Side-chain preferences of a minibinder against a MerR-family regulator

The surface covered by the binder belongs to a MerR-family transcriptional regulator from Lactobacillaceae. It lies toward the N-terminus of the target chain, where helices and neighbouring loops present a mixture of charged, polar and nonpolar side chains. All structures and binding effects described here come from computation, and none has been measured.

The target sequence is MKRIKAIAAELNISADTIRYYEKIGALPAIPRDKNGIRYFDQQTIQWIIFVKNLKDAGVALSAIAEYVELAEDGDNTIPDRKNILINQRAKTVAKIKSLQKTLDVIDKKIENYDLISRDLR

The starting binder, of 69 residues, is SLSQEESNRLFRRLKAISKELGDREDAAEARLAREGPGSPEGRRARAEIDALDEELEALALIIHALFHQ

Backbone model:
């Protein structure tokens, strides 16, 4: 049975971050064994991966928490959940464009240093 | 109002405390598994786990408020 420390290491996320996500509702409540100790079944692991991926993509944790709350309310909230994801998709597209501009600046700096290095030889 | 250097030192200190408390919780969980929840030693381990879990939750909120927004 895997514990929070092992899961944190496997997913490259700190244990304090997993605790924080659970506390603010960005994860469903993590199941507890007969001794009251958190255990991480496959569904819980998939939720942590989902939250980590969305947060890494720039999705606000409050939006993720709203999604989780709606998911717990049942199938009648599917349109609202879809709208949350559509809005976050738009924000992700904007971030991709911004990162491409940054990469272009870096690439030009690298190219310029390559030219300078050749001229010095 | 903290400098970047002071902020980095504070972050490292808080993460170190979190690791220490997590290691203590792991040890208490091992004692609970070994001694059983019905034994006096198991009940003490259970109480320690509960206290450490509350401290670790509070520490996670502090770290996020200061460094992760």
């Amino acid at each position: 049975m895997k514990r929070i420390k092992a899961i944190a290491a496997e997913l490259n996320i700190s244990a304090d971050t997993i605790r924080y996500y659970e506390k603010i509702g960005a994860l469903p409540a993590i199941p507890r064994d007969k001794n009251g100790i958190r255990y991480f079944d496959q569904q819980t692991i998939q939720w942590i991966i989902f939250v980590k991926n969305l947060k890494d993509a720039g999705v606000a944790l409050s939006a993720i928490a709203e999604y989780v709350e709606l998911a717990e309310d049942g199938d009648n909230t599917i349109p609202d959940r879809k709208n949350i994801l559509i809005n976050q998709r738009a924000k992700t597209v904007a971030k991709i464009k911004s990162l491409q501009k940054t990469l272009d600046v870096i690439d030009k700096k690298i190219e310029n240093y390559d030219l300078i290095s050749r001229d010095l030889r | 109002s903290l400098s970047q250097e002071e902020s980095n030192r504070l972050f490292r200190r808080l993460k170190a405390i979190s690791k220490e408390l997590g290691d203590r919780e792991d040890a208490a969980e091992a004692r609970l598994a070994r001694e059983g929840p019905g034994s006096p030693e198991g009940r003490r381990a259970r109480a320690e786990i509960d206290a450490l879990d509350e401290e670790l939750e509070a520490l996670a909120l502090i770290i996020h408020a200061l460094f992760h927004q």

Each variant is built on the best design so far, called the template, and compared with it. All substitutions are in the binder.

The first variant combines Arg46His and Ala60Leu, both in helix 2. The starting design has no reliable placement on the target, so neither original residue has known partners. The predicted binding outcome, with the template as the point of comparison, is a loss. The variant is no more securely placed, and the effects of the substitutions cannot be separated.

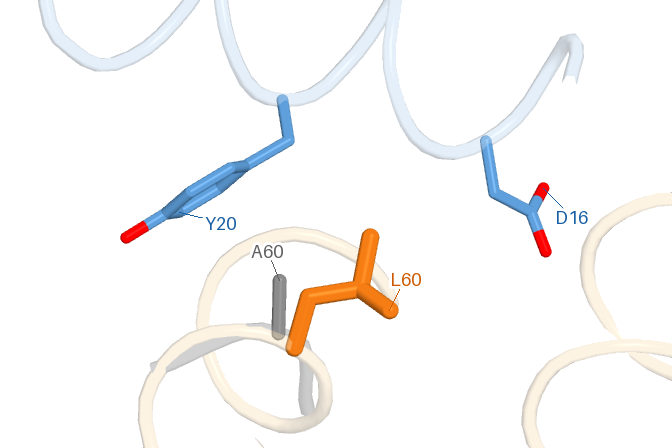
Ala60Leu near target Asp16 and Tyr20, with the old binder laid onto the new pose; in the close-ups the old side chain is gray, the new one orange and target residues blue. Throughout, dashed lines are the polar contacts of just the one model drawn; only those that persist from model to model count as bonds in the text.

Ile63Arg puts a long, positive side chain in place of a hydrophobic one in helix 2, whose contacts are likewise undefined. This variant probably binds the target worse. Its position also remains uncertain, so no contact explains the result.

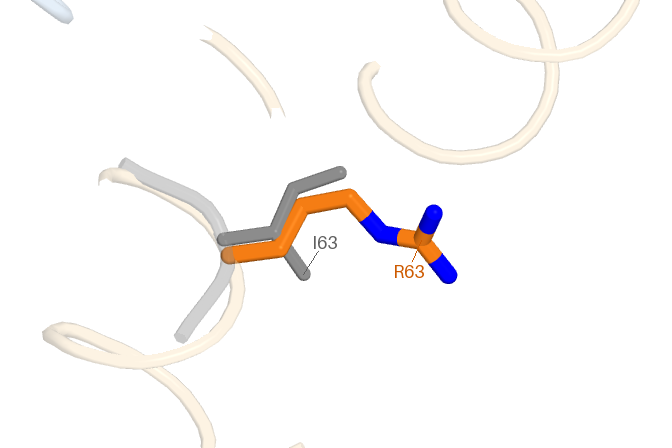
Ile63Arg, with the old binder laid onto the new pose and no target residue close enough to draw.

Ala60Arg enlarges and charges the small residue at position 60, still without assigned partners. Were the binder to take it on, the expected result would be a loss of binding. No dependable arrangement emerges to show why, and the starting design remains the template.

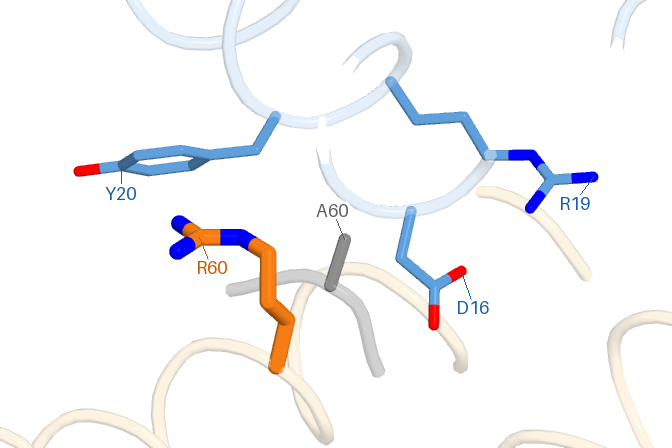
Ala60Arg with target Asp16, Arg19 and Tyr20.

Asp26Glu lengthens an acidic side chain in helix 1 by one methylene; the aspartate has no established contacts. Per the model, the substitution probably boosts affinity for the target. The complex now takes a well-defined arrangement, with Glu26 forming a salt bridge to target Lys5. The added reach plausibly lets the carboxylate meet the lysine, and Glu26 is carried forward.

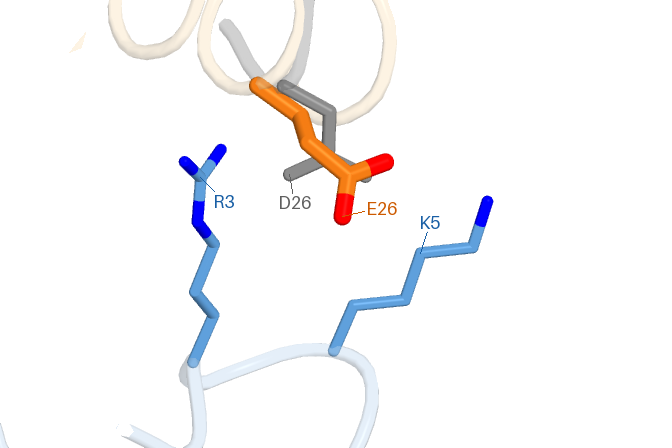
Asp26Glu with target Arg3 and Lys5.

His64Tyr replaces a helix 2 histidine that hydrogen-bonds to target Asp16 and Thr17 and rests against target Thr17 and Tyr20. Carrying it, the binder is predicted to interact with the target more weakly than the template does. The complex loses its definition. Tyrosine is longer and puts its polar group at the tip, so it probably cannot reproduce the bonds of the histidine ring.

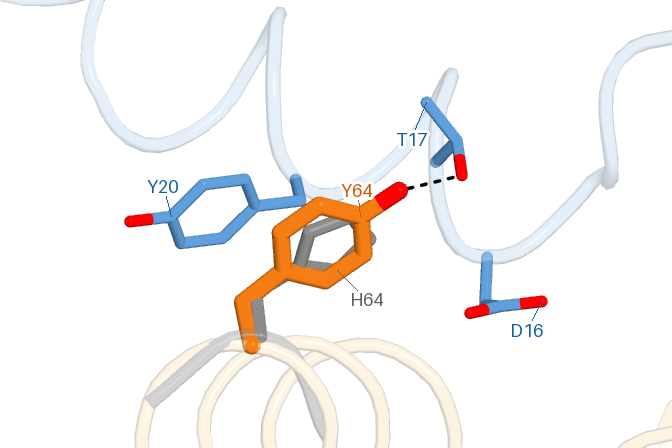
His64Tyr with target Asp16, Thr17 and Tyr20.

Arg34Ala truncates a helix 1 residue that makes no persistent contact with the target. Set against the template, the computed binding outcome is a wash. Alanine is equally uninvolved, consistent with a position outside the interface, and the template keeps Arg34.

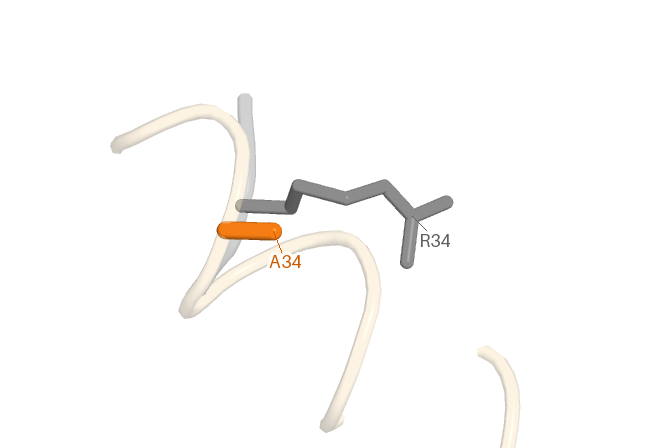
Arg34Ala, with no target residue near enough to draw.

Glu29Gln and Ala33Glu together move a negative charge one turn along helix 1. Glu29 lies against target Ile37, while Ala33 has no lasting partner. The variant binds the target better, according to the prediction. Gln29 keeps the contact with the isoleucine, and Glu33 forms a salt bridge to target Arg3, although it also approaches the like charge of target Asp33. Either the new ion pair or the removal of charge beside a hydrophobic residue could be responsible. Both substitutions enter the template.

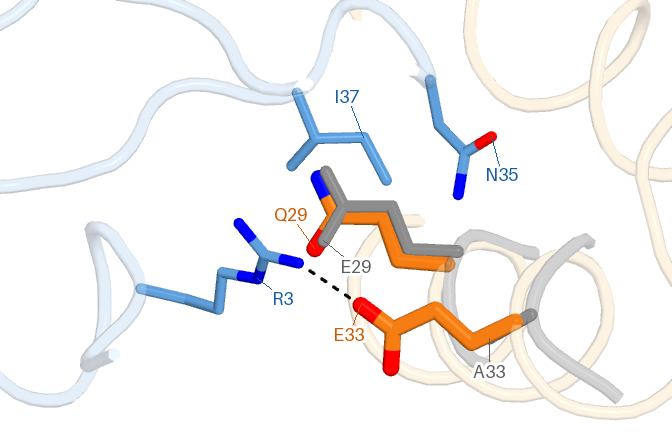
Glu29Gln and Ala33Glu with target Arg3, Asn35 and Ile37.

Gln69Asp alters the binder's C-terminal residue, which only grazes target Lys55. Adopting it would be expected to leave binding about unchanged. The aspartate brushes target Tyr20 and Leu61 instead, suggesting a loose chain end that contributes little, and Gln69 stays.

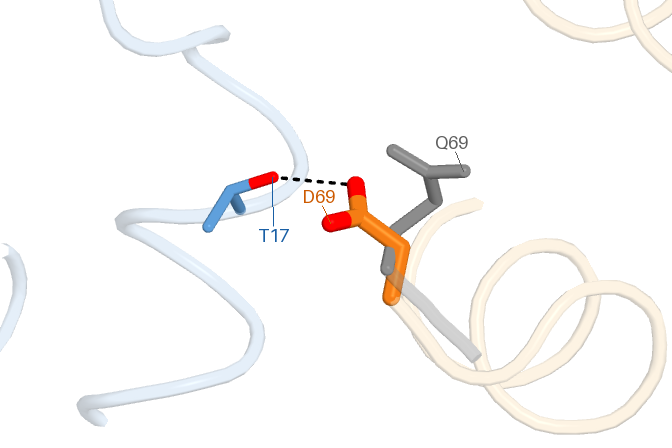
Gln69Asp with target Thr17.

Gln29Arg and Glu33His replace the glutamine beside target Ile37 and the glutamate that pairs with target Arg3 near target Asp33. In the model, this combination lowers affinity sharply. The binder can no longer be placed reliably. Removing an acid and adding a base near the target's arginine may create repulsion, though neither substitution is tested alone.

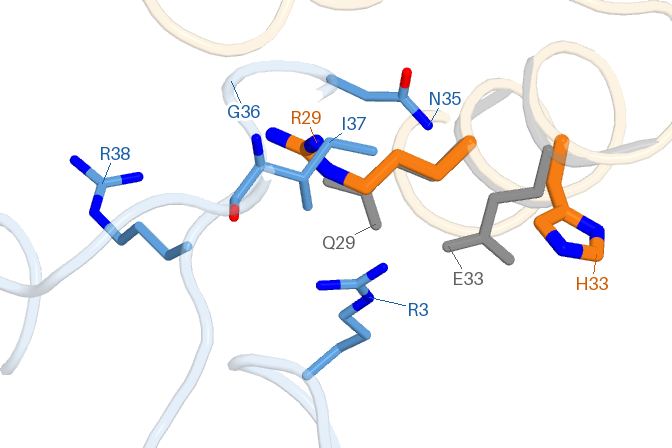
Gln29Arg and Glu33His with target Arg3, Asn35, Gly36, Ile37 and Arg38, the variant laid onto the earlier design's pose.

Arg46Tyr changes a helix 2 residue that hydrogen-bonds to the backbone of target Asn35, in a loop. With tyrosine, the modelled interaction is weaker than that of the template. The hydrogen bond disappears, leaving only a glancing contact with the asparagine. A rigid ring seems less able than a flexible, basic side chain to bring a donor to this backbone.

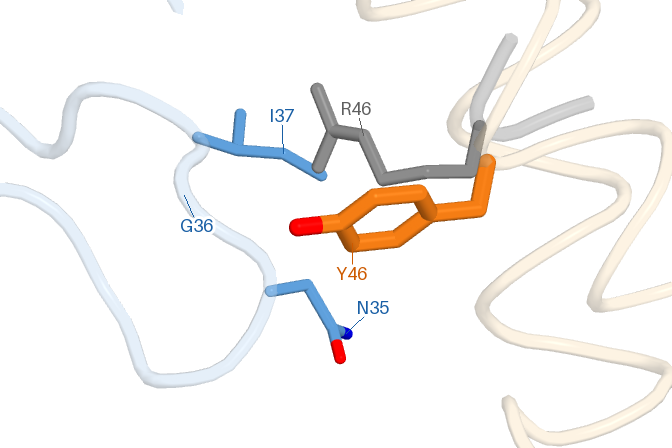
Arg46Tyr with target Asn35, Gly36 and Ile37.

Arg46Lys exchanges the same arginine, bonded to the backbone of target Asn35, for the other long, basic residue. Relative to the template, the predicted outcome for binding is a gain. Lys46 preserves the hydrogen bond and also settles against the asparagine. Elsewhere, binder Ile49 comes to rest on target Ile37, and binder Glu33 is no longer close to target Asp33. The slimmer lysine may permit a closer fit to the loop, and it is retained.

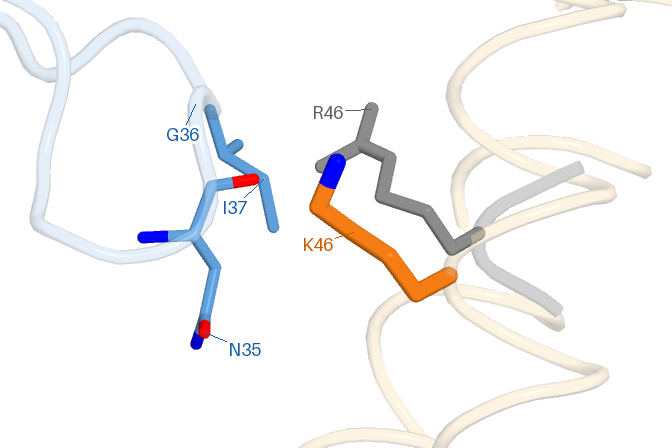
Arg46Lys with target Asn35, Gly36 and Ile37.

His64Thr shortens the histidine, which in this template both hydrogen-bonds to target Tyr20 and lies against it. The variant probably binds the target far worse. It has no settled position on the surface. Threonine can form hydrogen bonds, but presumably lacks the reach and flat face needed here.

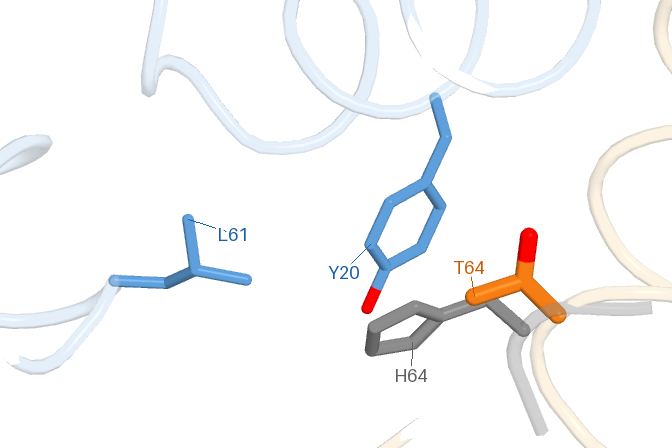
His64Thr with target Tyr20 and Leu61.

Ala60His introduces a ring where the alanine methyl sits against target Asp16. Were the binder to acquire it, a large loss of binding would be expected. The docking becomes uncertain. Together with the arginine variant and the leucine-containing pair, this suggests that there is room for only a small side chain against the target helix.

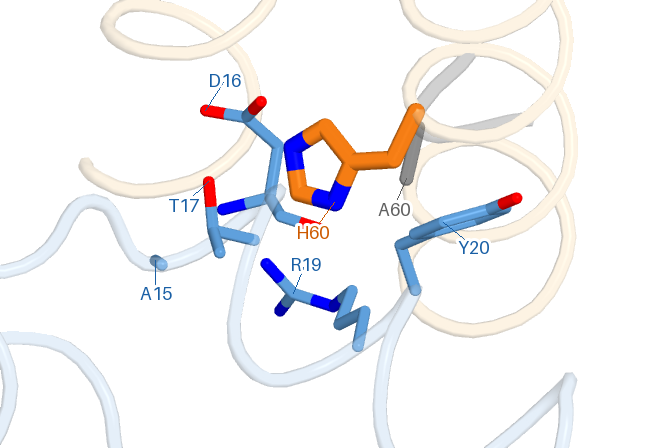
Ala60His with target Ala15, Asp16, Thr17, Arg19 and Tyr20, the variant laid onto the earlier design's pose.

Gln29Met and Glu57Asp alter both helices. Gln29 contacts target Ile37, and Glu57 lies along target Lys23 and forms a salt bridge with it. The model indicates that the pair probably raises affinity. Met29 touches target Arg3 as well as Ile37, while Asp57 keeps its interactions with the lysine and adds salt bridges to target Arg19 and Arg38. Binder Glu26, meanwhile, gives up its salt bridge to target Lys5. Methionine suits the nonpolar isoleucine, and the shorter acid may sit more centrally among the basic residues, but their shares are unresolved. Both are carried forward.

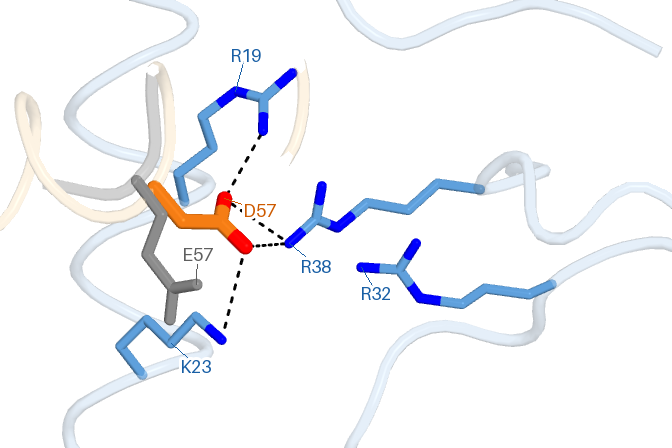
Glu57Asp with target Arg19, Lys23, Arg32 and Arg38.

Glu25Met and Ile63Lys replace a helix 1 glutamate paired with target Arg19 and a helix 2 isoleucine that just reaches target Asp16. Carrying both, the binder forms a predicted interaction much weaker than the template's. Met25 hardly meets the arginine. Lys63 gains a salt bridge to target Asp16, but binder Lys15 loses its own, along with a hydrogen bond to target Ser14. Binder Met29 also leaves target Arg3, while binder His64 gains a hydrogen bond to target Tyr20. The new lysine may merely displace an existing partner while the ion pair at position 25 is forfeited; either substitution could drive the loss.

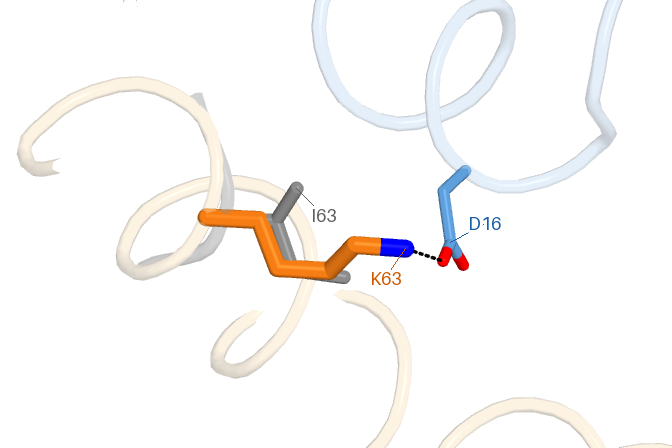
Ile63Lys with target Asp16.

His64Phe keeps a ring at position 64 but removes its nitrogens. Here the histidine hydrogen-bonds to target Asp16 and Thr17 and contacts target Thr17 and Tyr20. Measured against the template in the model, the outcome is a loss of binding. Phe64 leans on target Tyr20 and Leu61 without hydrogen bonds, and binder Leu61 parts from target Lys23. Taken with the tyrosine and threonine variants, this implies that the site favors histidine's combination of a compact ring and well-placed polar atoms.

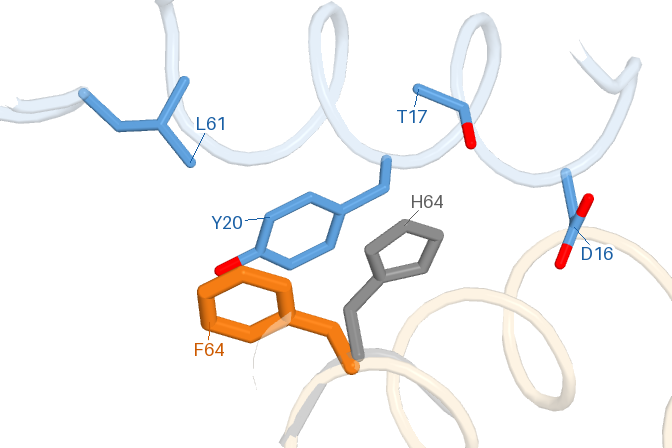
His64Phe with target Asp16, Thr17, Tyr20 and Leu61.

Glu54Val removes a helix 2 acid that has no stable contact with the target. The variant probably binds about as well as the template. Valine finds no partner either, so this charge appears dispensable despite lying between binder Asp53 and Asp57. The template keeps Glu54.

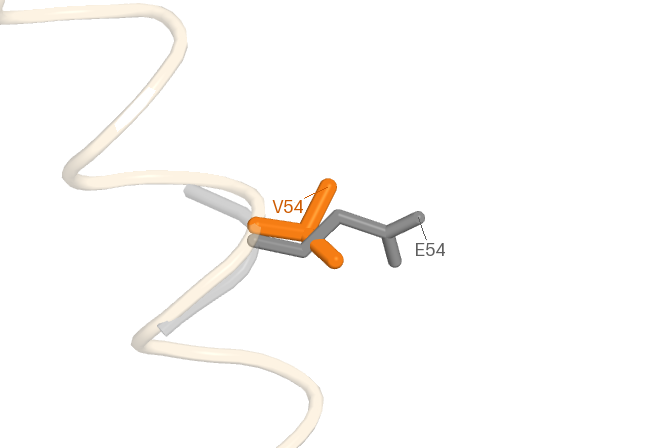
Glu54Val, with no target residue within drawing range.

The best design overall is the template obtained with Gln29Met and Glu57Asp. It differs from the start by Asp26Glu, Glu29Met, Ala33Glu, Arg46Lys and Glu57Asp, has a well-defined interface, and is predicted to bind far better.

Its sequence is SLSQEESNRLFRRLKAISKELGDREEAAMARLEREGPGSPEGRRAKAEIDALDEELDALALIIHALFHQ

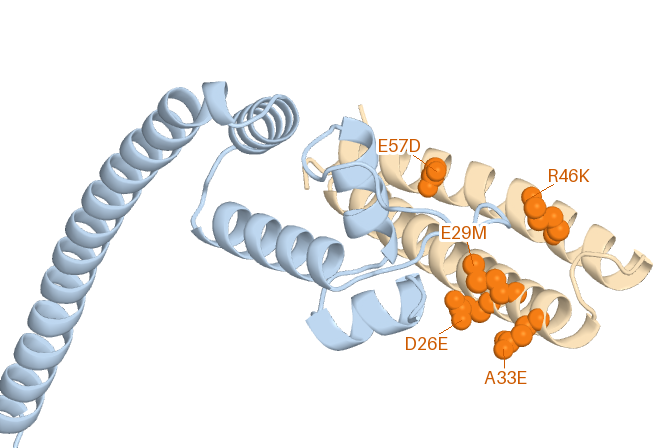
The whole final complex, with the target in pale blue, the binder in pale orange and side chains that differ from the start as orange spheres.

The predictions favor a binder that presents acids to the target's basic residues. Binder Asp53 pairs with target Arg19, Arg32 and Arg38, binder Asp57 with target Arg19, Lys23 and Arg38, and binder Glu25 with target Arg19. Target Lys5 forms a salt bridge with binder Asp23 and rests against binder Glu26. Positive charge has particular places: binder Lys15 meets target Ser14 and Asp16, and binder Lys46 reaches the backbone of target Asn35. Nonpolar side chains fill the space between, with binder Met29 and Ile49 on target Ile37, Leu32 on target Asn35, Leu56 along target Arg19, and Leu61 against target Tyr20 and Lys23. Several of these roles rest on modelled contacts alone, since the positions are never varied.

Against the target helix bearing Asp16, Thr17 and Tyr20, the predictions favor a small alanine at binder position 60 and a hydrogen-bonding histidine at 64. They argue against bulk at 60, against tyrosine, threonine or phenylalanine at 64, and against tyrosine at 46. With less certainty, they also disfavor a basic residue at 63, loss of the acid at 25, and a shift toward positive charge at 29 and 33. The substitutions tried at binder positions 34, 54 and 69 make little predicted difference.